Side chains at the interface between a nanobody and a cyanobacterial protein

The target is a GST C-terminal domain-containing protein from Cyanobacteriota, and the sequence shown may be a single domain of it. The site combines helices and loops, offering nonpolar side chains next to polar ones and accessible backbone groups.

Target sequence: MEVKGGLFEILSKIKARPGLYIGRPSLSDLFIFLAGYKTARRELGIEPTVEEMRFYQEFHQFVEKKYNLHTSNAWAKIILLYCPDEKQGFERFFQLLEEFQQLGSQEIPADGIEDKEVIMSCVS

Starting nanobody (VHH) sequence: EVQLVESGGGLVQPGRSLTLSCAASGFSVSTALMGWYRQAPGKQRELVAAIEGTTIYYADSVKGRFTISRDNAKNSIYLQMNSLRPEDTALYYCAALPEDDPGRYWGQGTQVTVSS

Predicted starting complex, target first:
Amino acid sequence: MEVKGGLFEILSKIKARPGLYIGRPSLSDLFIFLAGYKTARRELGIEPTVEEMRFYQEFHQFVEKKYNLHTSNAWAKIILLYCPDEKQGFERFFQLLEEFQQLGSQEIPADGIEDKEVIMSCVS
Amino acid sequence: EVQLVESGGGLVQPGRSLTLSCAASGFSVSTALMGWYRQAPGKQRELVAAIEGTTIYYADSVKGRFTISRDNAKNSIYLQMNSLRPEDTALYYCAALPEDDPGRYWGQGTQVTVSS
Repeated sequence: MEVKGGLFEILSKIKARPGLYIGRPSLSDLFIFLAGYKTARRELGIEPTVEEMRFYQEFHQFVEKKYNLHTSNAWAKIILLYCPDEKQGFERFFQLLEEFQQLGSQEIPADGIEDKEVIMSCVS
Repeated sequence: EVQLVESGGGLVQPGRSLTLSCAASGFSVSTALMGWYRQAPGKQRELVAAIEGTTIYYADSVKGRFTISRDNAKNSIYLQMNSLRPEDTALYYCAALPEDDPGRYWGQGTQVTVSS
């Protein structure tokens, strides 16, 4: 059961109108916004949904495997590393989020096959 | 304040070698995700190599020719560029993504020109 106004709804709104919510289409600004969003909901006692918890627990490993890079840095820095600027990083995040959501489960390959087409389109 | 200072660029003939250096201040390279990028005229900046801890990445176009390294004592990273080709001609940038900072920082860039 999803609650209206949850993580994925606000992400959809930010994708459509980044200027309204975070000032510009910027991956680093989005990451900070999401950290604040998570903190605010925790302080208000709002429990994450199953899908939200999956994102918080698994998205970092998904990004690490997608880029074949093992790091203590946040997924935002991994994505930004392969993009020429913050705007392309912002767009790349939503592409990766869609791929992550299509997987549906926590079965992420231990040695993920790099998706060279996705990486090259962000870099190019 | 985060600062990155590249050096070592220049004009070289094809087949020769160059070493780029990037001296960092305001953070430790030992815990940061560090990268070398390049931008040729009319093109977007592209990742060439990256290092964090023992993990290293190279773009396919430079694998086997370029080597990234880190010297924690000098708080610096390097790019050894061997077998240089005219298509390696670009402005080369050092970049840092420090562990405790949300963004990416850039140096001023150093020009590498490979020409006969």

Residues are numbered sequentially along each chain, without an antibody numbering scheme. At the start, the binder's Leu33, Tyr37, Leu47 and Ala50 surround target Leu81. Its second binding loop, CDR2, reaches target Thr71, Asn73 and Tyr82, while CDR3 meets target Ser28, Ile32, Lys77 and the stretch from Leu80 to Pro84.

Every structure and every effect on binding described here is computed rather than measured. Each mutant is made from, and compared with, the parent sequence, meaning the best binder design up to that point.

1. What does aspartate in place of Leu33, in CDR1, do? Prediction: The mutant scores far below the parent sequence. Leucine rests against target Leu81, whereas with aspartate no reliable binding arrangement emerges. A short, charged side chain is probably costly to bury beside that nonpolar partner.

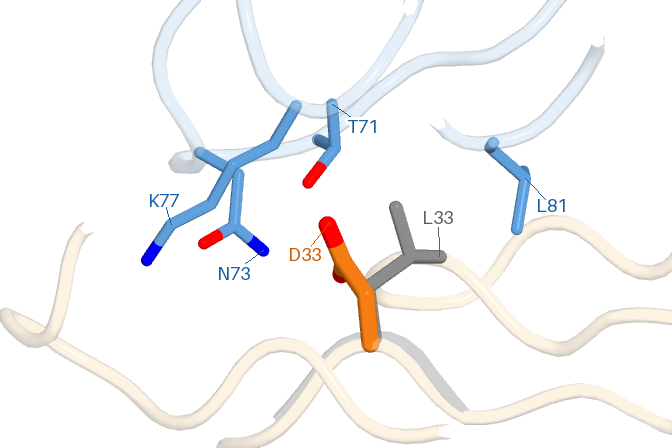
Aspartate (orange) in place of Leu33 (gray), laid onto the parent's pose, with target Thr71, Asn73, Lys77 and Leu81 in blue. Dashes in these pictures mark polar contacts in a single prediction; the discussion ignores those that don't recur across predictions.

2. And tyrosine in place of Leu33? Prediction: It ranks far lower. The packing against target Leu81 gives way to an uncertain placement of the whole binder. Tyrosine has plenty of nonpolar surface, so the difficulty may be its bulk or its hydroxyl group.

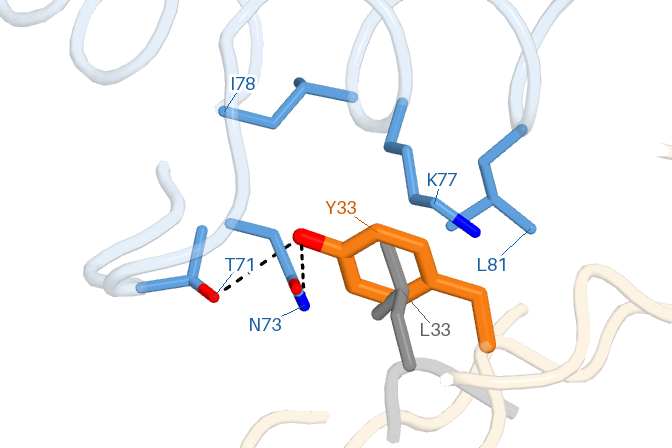
Tyrosine in place of Leu33, with target Thr71, Asn73, Lys77, Ile78 and Leu81.

3. What follows from leucine in place of Glu52, in CDR2? Prediction: The ranking is about level, and the parent stays. Glutamate hydrogen-bonds to target Thr71 and Asn73, while leucine only grazes His70 and Thr71. Binder Leu33 also moves its packing from target Leu81 to Asn73 and Lys77. The lost bonds may be worth little because water competes for the same groups.

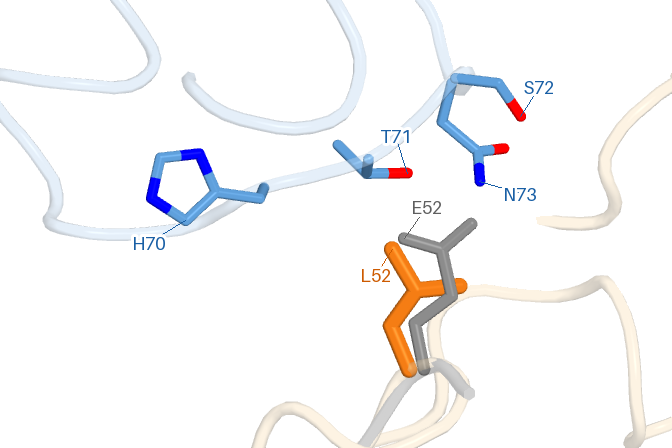
Leucine in place of Glu52, with target His70, Thr71, Ser72 and Asn73.

4. How does CDR3 respond to aspartate in place of Glu99 together with leucine in place of Arg104? Prediction: The modelled interaction gets much weaker. In the parent, the backbone of Glu99 bonds to target Lys77, and Arg104 bonds to the target backbone at Leu80, Cys83 and Pro84. The mutant cannot be placed with confidence. Leucine's side chain forms no hydrogen bonds, a plausible cause, though the two mutations are not tested separately.

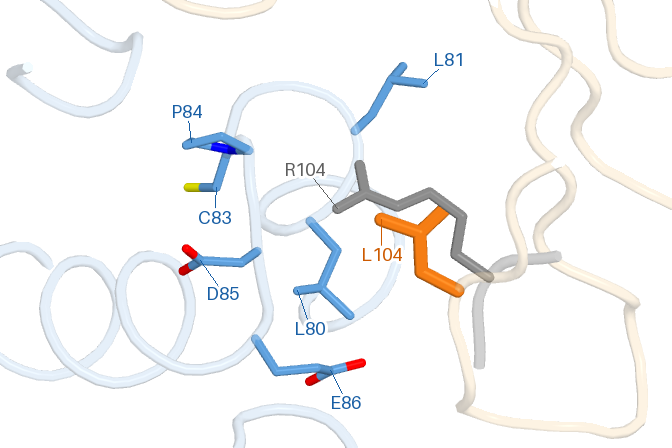
Leucine in place of Arg104, with target Leu80, Leu81 and Cys83 through Glu86.

5. What about arginine in place of Glu99 with threonine in place of Asp100? Prediction: This mutant ranks far higher and becomes the parent sequence. Position 99 trades its backbone bond to target Lys77 for a hydrogen bond to Ser72. Asp100 only brushes that lysine, and threonine has no lasting contact. The backbone bond to target Ser28 passes from binder Pro102 to Gly103. The new bond or the less negative loop could be helping, and the credit belongs to the pair.

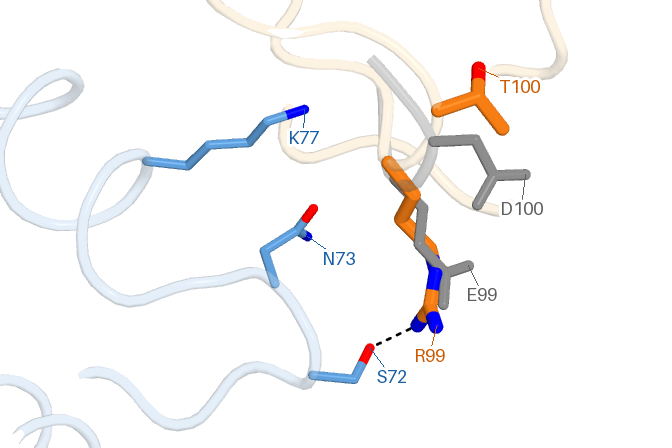
Arginine in place of Glu99 and threonine in place of Asp100, with target Ser72, Asn73 and Lys77.

6. Where does asparagine in place of Tyr57, in CDR2, leave the design? Prediction: It scores about even with the parent, which is kept. The binder's tyrosine lies against target Tyr82, and asparagine hydrogen-bonds to that residue instead. One kind of contact seems to make up for the other.

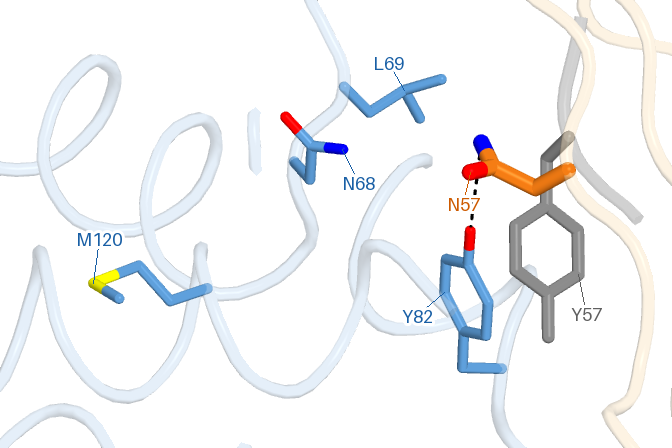
Asparagine in place of Tyr57, with target Asn68, Leu69, Tyr82 and Met120.

7. What is the effect of glutamine in place of Leu97, in CDR3? Prediction: The mutation is predicted to diminish binding sharply. Leucine packs against target Lys77 and Leu80, and with glutamine there is no dependable model of the complex. Lysine has a hydrocarbon stem beneath its charged tip, so these two target residues likely form a greasy patch that suits an amide poorly.

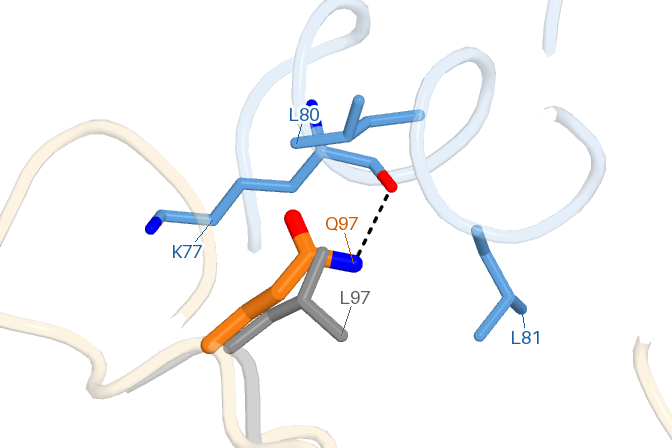
Glutamine in place of Leu97, with target Lys77, Leu80 and Leu81.

8. How does tyrosine in place of Arg99 compare? Prediction: The mutant scores far below the parent. Arginine's hydrogen bond to target Ser72 disappears, the ring settles against Asn73, and the binder shifts on the target. A rigid, neutral ring may fit this polar loop less well than a flexible, positive side chain.

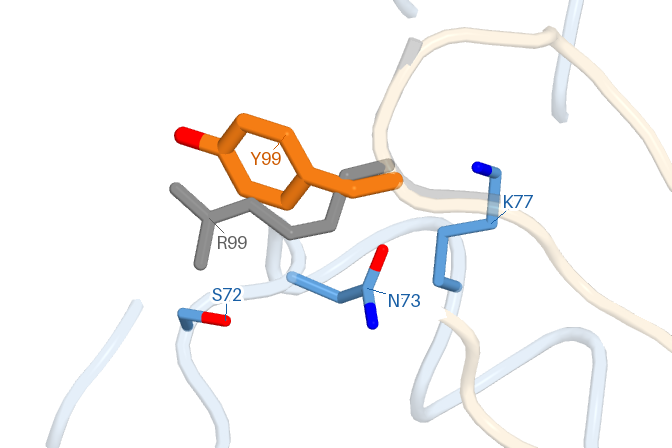
Tyrosine in place of Arg99, with target Ser72, Asn73 and Lys77.

9. What happens with tyrosine in place of Glu52 and glutamine in place of Arg99? Prediction: Together they rank lower. Tyr52 still packs against target Thr71, but its hydrogen bond goes to Ser72 instead of Thr71. Gln99 loses arginine's bond to Ser72 and merely skims the target. Added packing, by binder Leu33 on target Asn73 and binder Leu97 on target Leu81, apparently does not compensate. Either mutation could carry the cost.

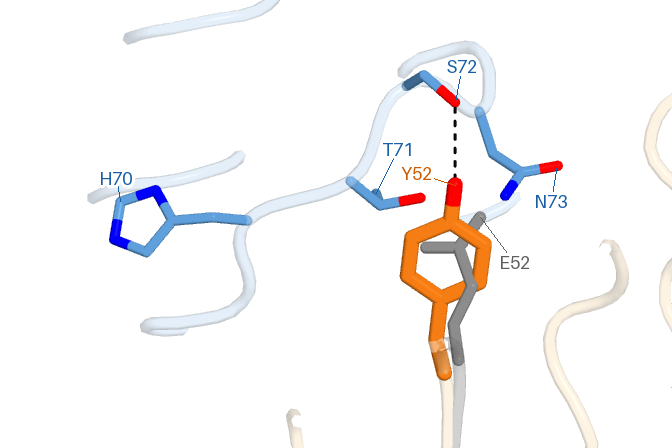
Tyrosine in place of Glu52, with target His70, Thr71, Ser72 and Asn73.

10. What does lysine in place of Tyr57 do? Prediction: The modelled interaction gets stronger, and lysine is carried forward. Packing against target Tyr82 is exchanged for a hydrogen bond to the backbone of target Asn68. Lysine's long, flexible chain probably lets its amino group reach a carbonyl that the shorter asparagine cannot.

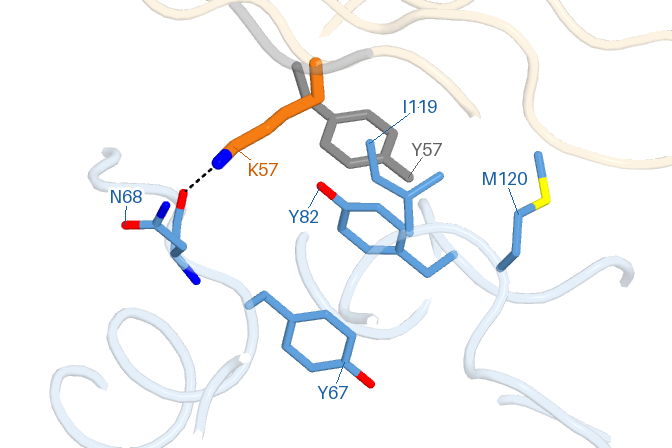
Lysine in place of Tyr57, with target Tyr67, Asn68, Tyr82, Ile119 and Met120.

11. And threonine in place of Lys57? Prediction: This mutant ranks lower than its parent. The bond to the backbone of target Asn68 is gone, leaving only a glancing contact with Tyr82. Threonine can donate a hydrogen bond too, so the result suggests that reach, and perhaps charge, matters here.

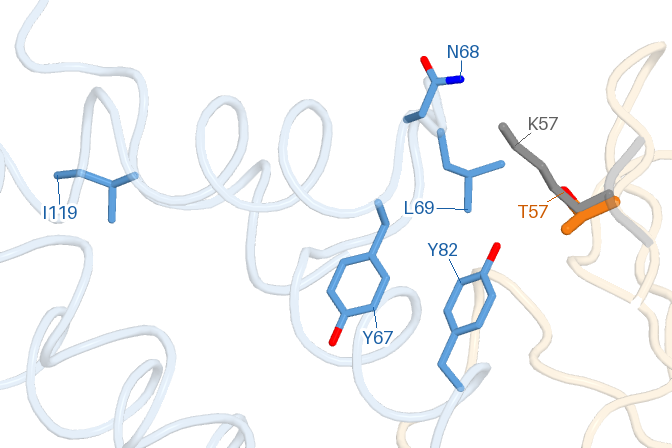
Threonine in place of Lys57, with target Tyr67, Asn68, Leu69, Tyr82 and Ile119.

12. How do asparagine in place of Leu33 and tyrosine in place of Arg99 fare together? Prediction: They are predicted to diminish binding greatly. The parent residues pack against target Leu81 and bond to Ser72, respectively, while the mutant has no trustworthy placement. Tyrosine at 99 is already costly alone, so asparagine's share is unknown.

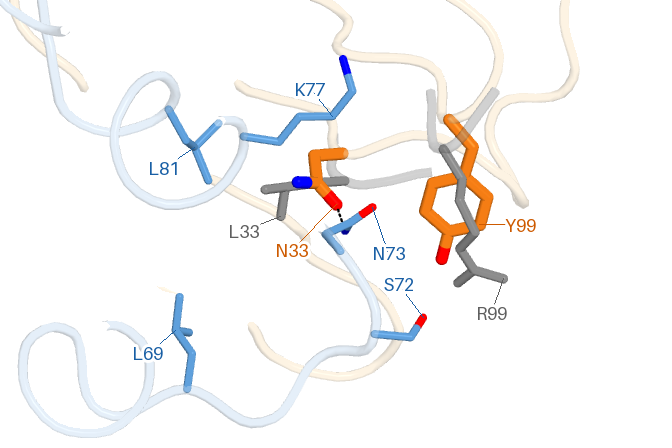
Asparagine in place of Leu33 and tyrosine in place of Arg99, with target Leu69, Ser72, Asn73, Lys77 and Leu81.

13. What comes of tryptophan in place of Pro102, in CDR3? Prediction: It scores below the parent sequence. Proline touches target Ile32, whereas tryptophan covers both Phe31 and Ile32 and takes over binder Gly103's backbone bond to target Ser28. Binder Arg99 also gains a backbone bond to target Lys77. These extra contacts do not explain the decline. Perhaps proline's constrained backbone helps to shape the loop.

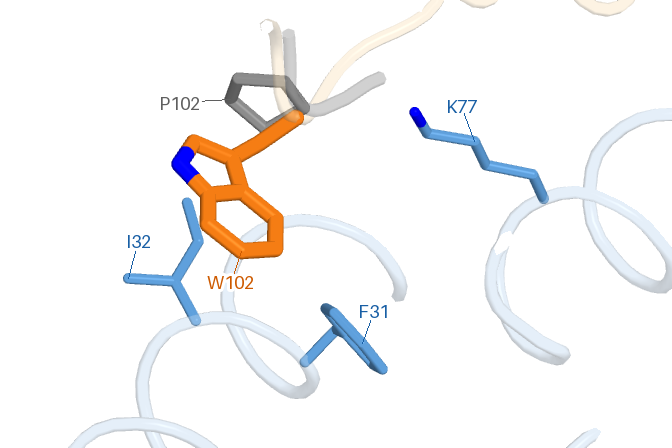
Tryptophan in place of Pro102, with target Phe31, Ile32 and Lys77.

14. What if CDR2 has isoleucine in place of both Ala50 and Lys57? Prediction: The modelled interaction gets weaker. Ile50 extends alanine's contact with target Leu81 to Tyr82, and Ile57 rests on target Leu69 without lysine's bond to Asn68. Binder Leu47 loses touch with target Leu81, although binder Leu33 and Arg99 gain contacts with target Asn73 and Lys77, respectively. The missing bond, crowding near Leu81, or both may be responsible.

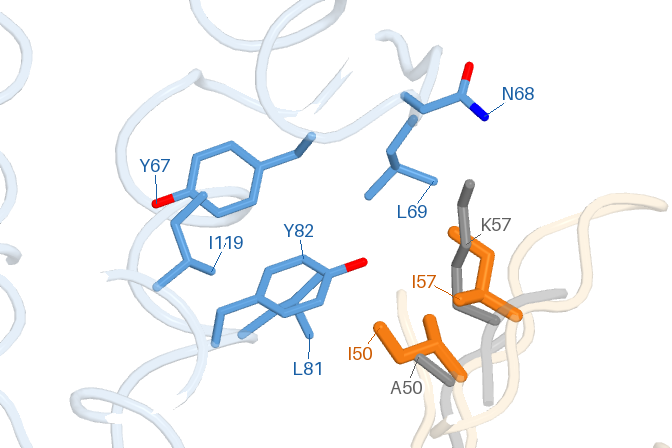
Isoleucine in place of both Ala50 and Lys57, with target Asn68, Leu69, Leu81 and Tyr82.

15. What about leucine in place of Pro98, in CDR3? Prediction: The mutation is predicted to boost binding and joins the parent sequence. With either residue, the backbone bonds to target Lys77. The new contact comes from next door, where binder Arg99 now packs against target Ser72. The benefit may therefore be indirect, with removal of the proline ring letting the loop settle differently.

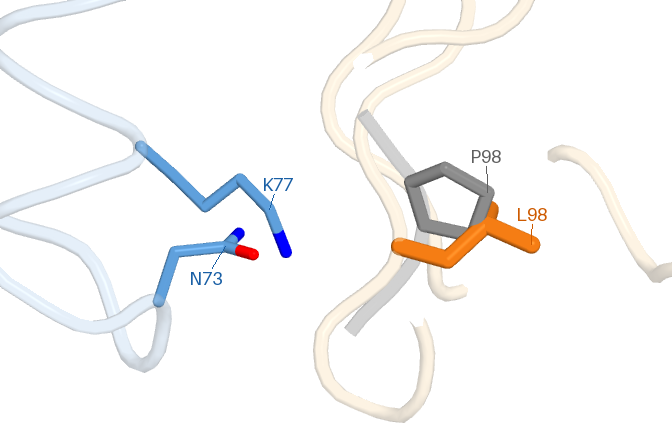
Leucine in place of Pro98, with target Asn73 and Lys77.

16. How does aspartate in place of Pro102 fare? Prediction: The mutant ranks lower. Proline's nonpolar contact with target Ile32 is replaced by one with Ser28, and the new carboxylate sits near target Asp29. Repulsion between the negative charges probably adds to any cost of losing proline's shape.

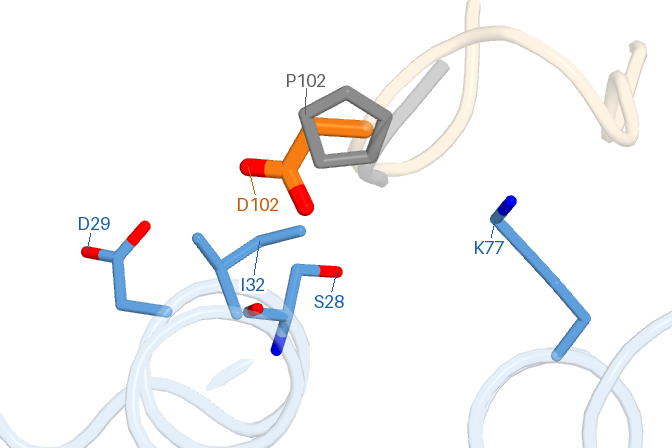
Aspartate in place of Pro102, with target Ser28, Asp29, Ile32 and Lys77.

17. What results from aspartate in place of Lys57 with tryptophan in place of Arg104? Prediction: The pair scores far below the parent. Position 57 leaves target Asn68 and Leu69 to bond and pack with Tyr82. Trp104 spreads over target Leu80 and Cys83 through Glu86, keeping the bond to the Leu80 backbone but losing those to Cys83 and Pro84. In the binder's framework, Tyr37 and Leu47 stop packing against target Leu81, and Tyr37 replaces Gln44 against target Pro84. Broader coverage seems not to offset these losses, though neither mutation can be singled out.

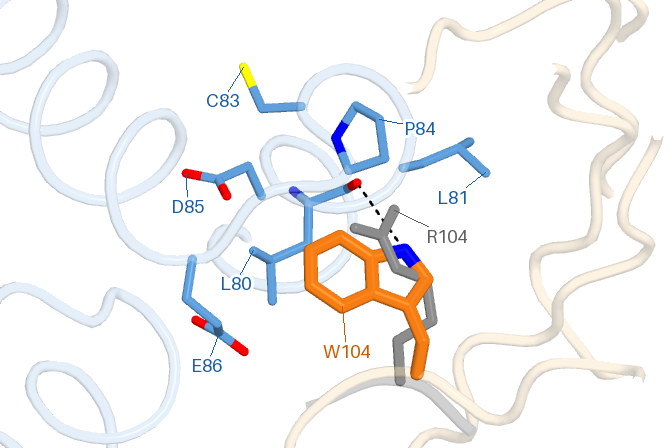
Tryptophan in place of Arg104, with target Leu80, Leu81 and Cys83 through Glu86.

The best design overall is mutant 15, which ranks far higher than the start and has a confidently predicted interface. It carries lysine in place of Tyr57, leucine in place of Pro98, arginine in place of Glu99 and threonine in place of Asp100.

Final sequence: EVQLVESGGGLVQPGRSLTLSCAASGFSVSTALMGWYRQAPGKQRELVAAIEGTTIKYADSVKGRFTISRDNAKNSIYLQMNSLRPEDTALYYCAALLRTDPGRYWGQGTQVTVSS

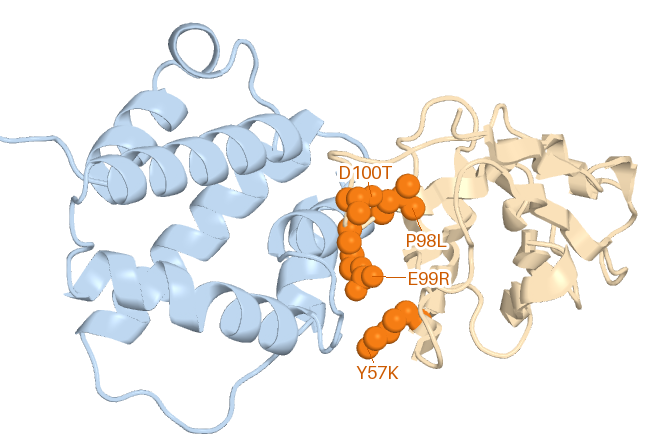
The final complex, with the target in pale blue, the binder in pale orange and the side chains that differ from the start as orange spheres.

What, then, does this target want from a binder? The predictions favor a nonpolar core around target Leu80 and Leu81, supplied by binder Leu33, Tyr37, Leu47, Ala50 and Leu97. Leucine is strongly preferred over aspartate or tyrosine at 33, and over glutamine at 97.

Around that core, the predictions favor long, positive side chains that can donate hydrogen bonds. Binder Lys57 reaches the backbone of target Asn68, and binder Arg99, alongside Thr100, ends up lying against target Ser72 and Asn73. Binder Arg104 bonds to the target backbone at Leu80, Cys83 and Pro84, though its importance is inferred only from double mutants. Elsewhere in CDR3, leucine is favored at 98 and proline at 102, while position 52 in CDR2 accepts glutamate or leucine about equally.

The same predictions argue against bulky rings at binder positions 33, 99 and 102, against trading Lys57 for a short side chain, and against a negative charge beside target Asp29. At this site, a side chain that touches more of the target does not necessarily give a stronger modelled interaction.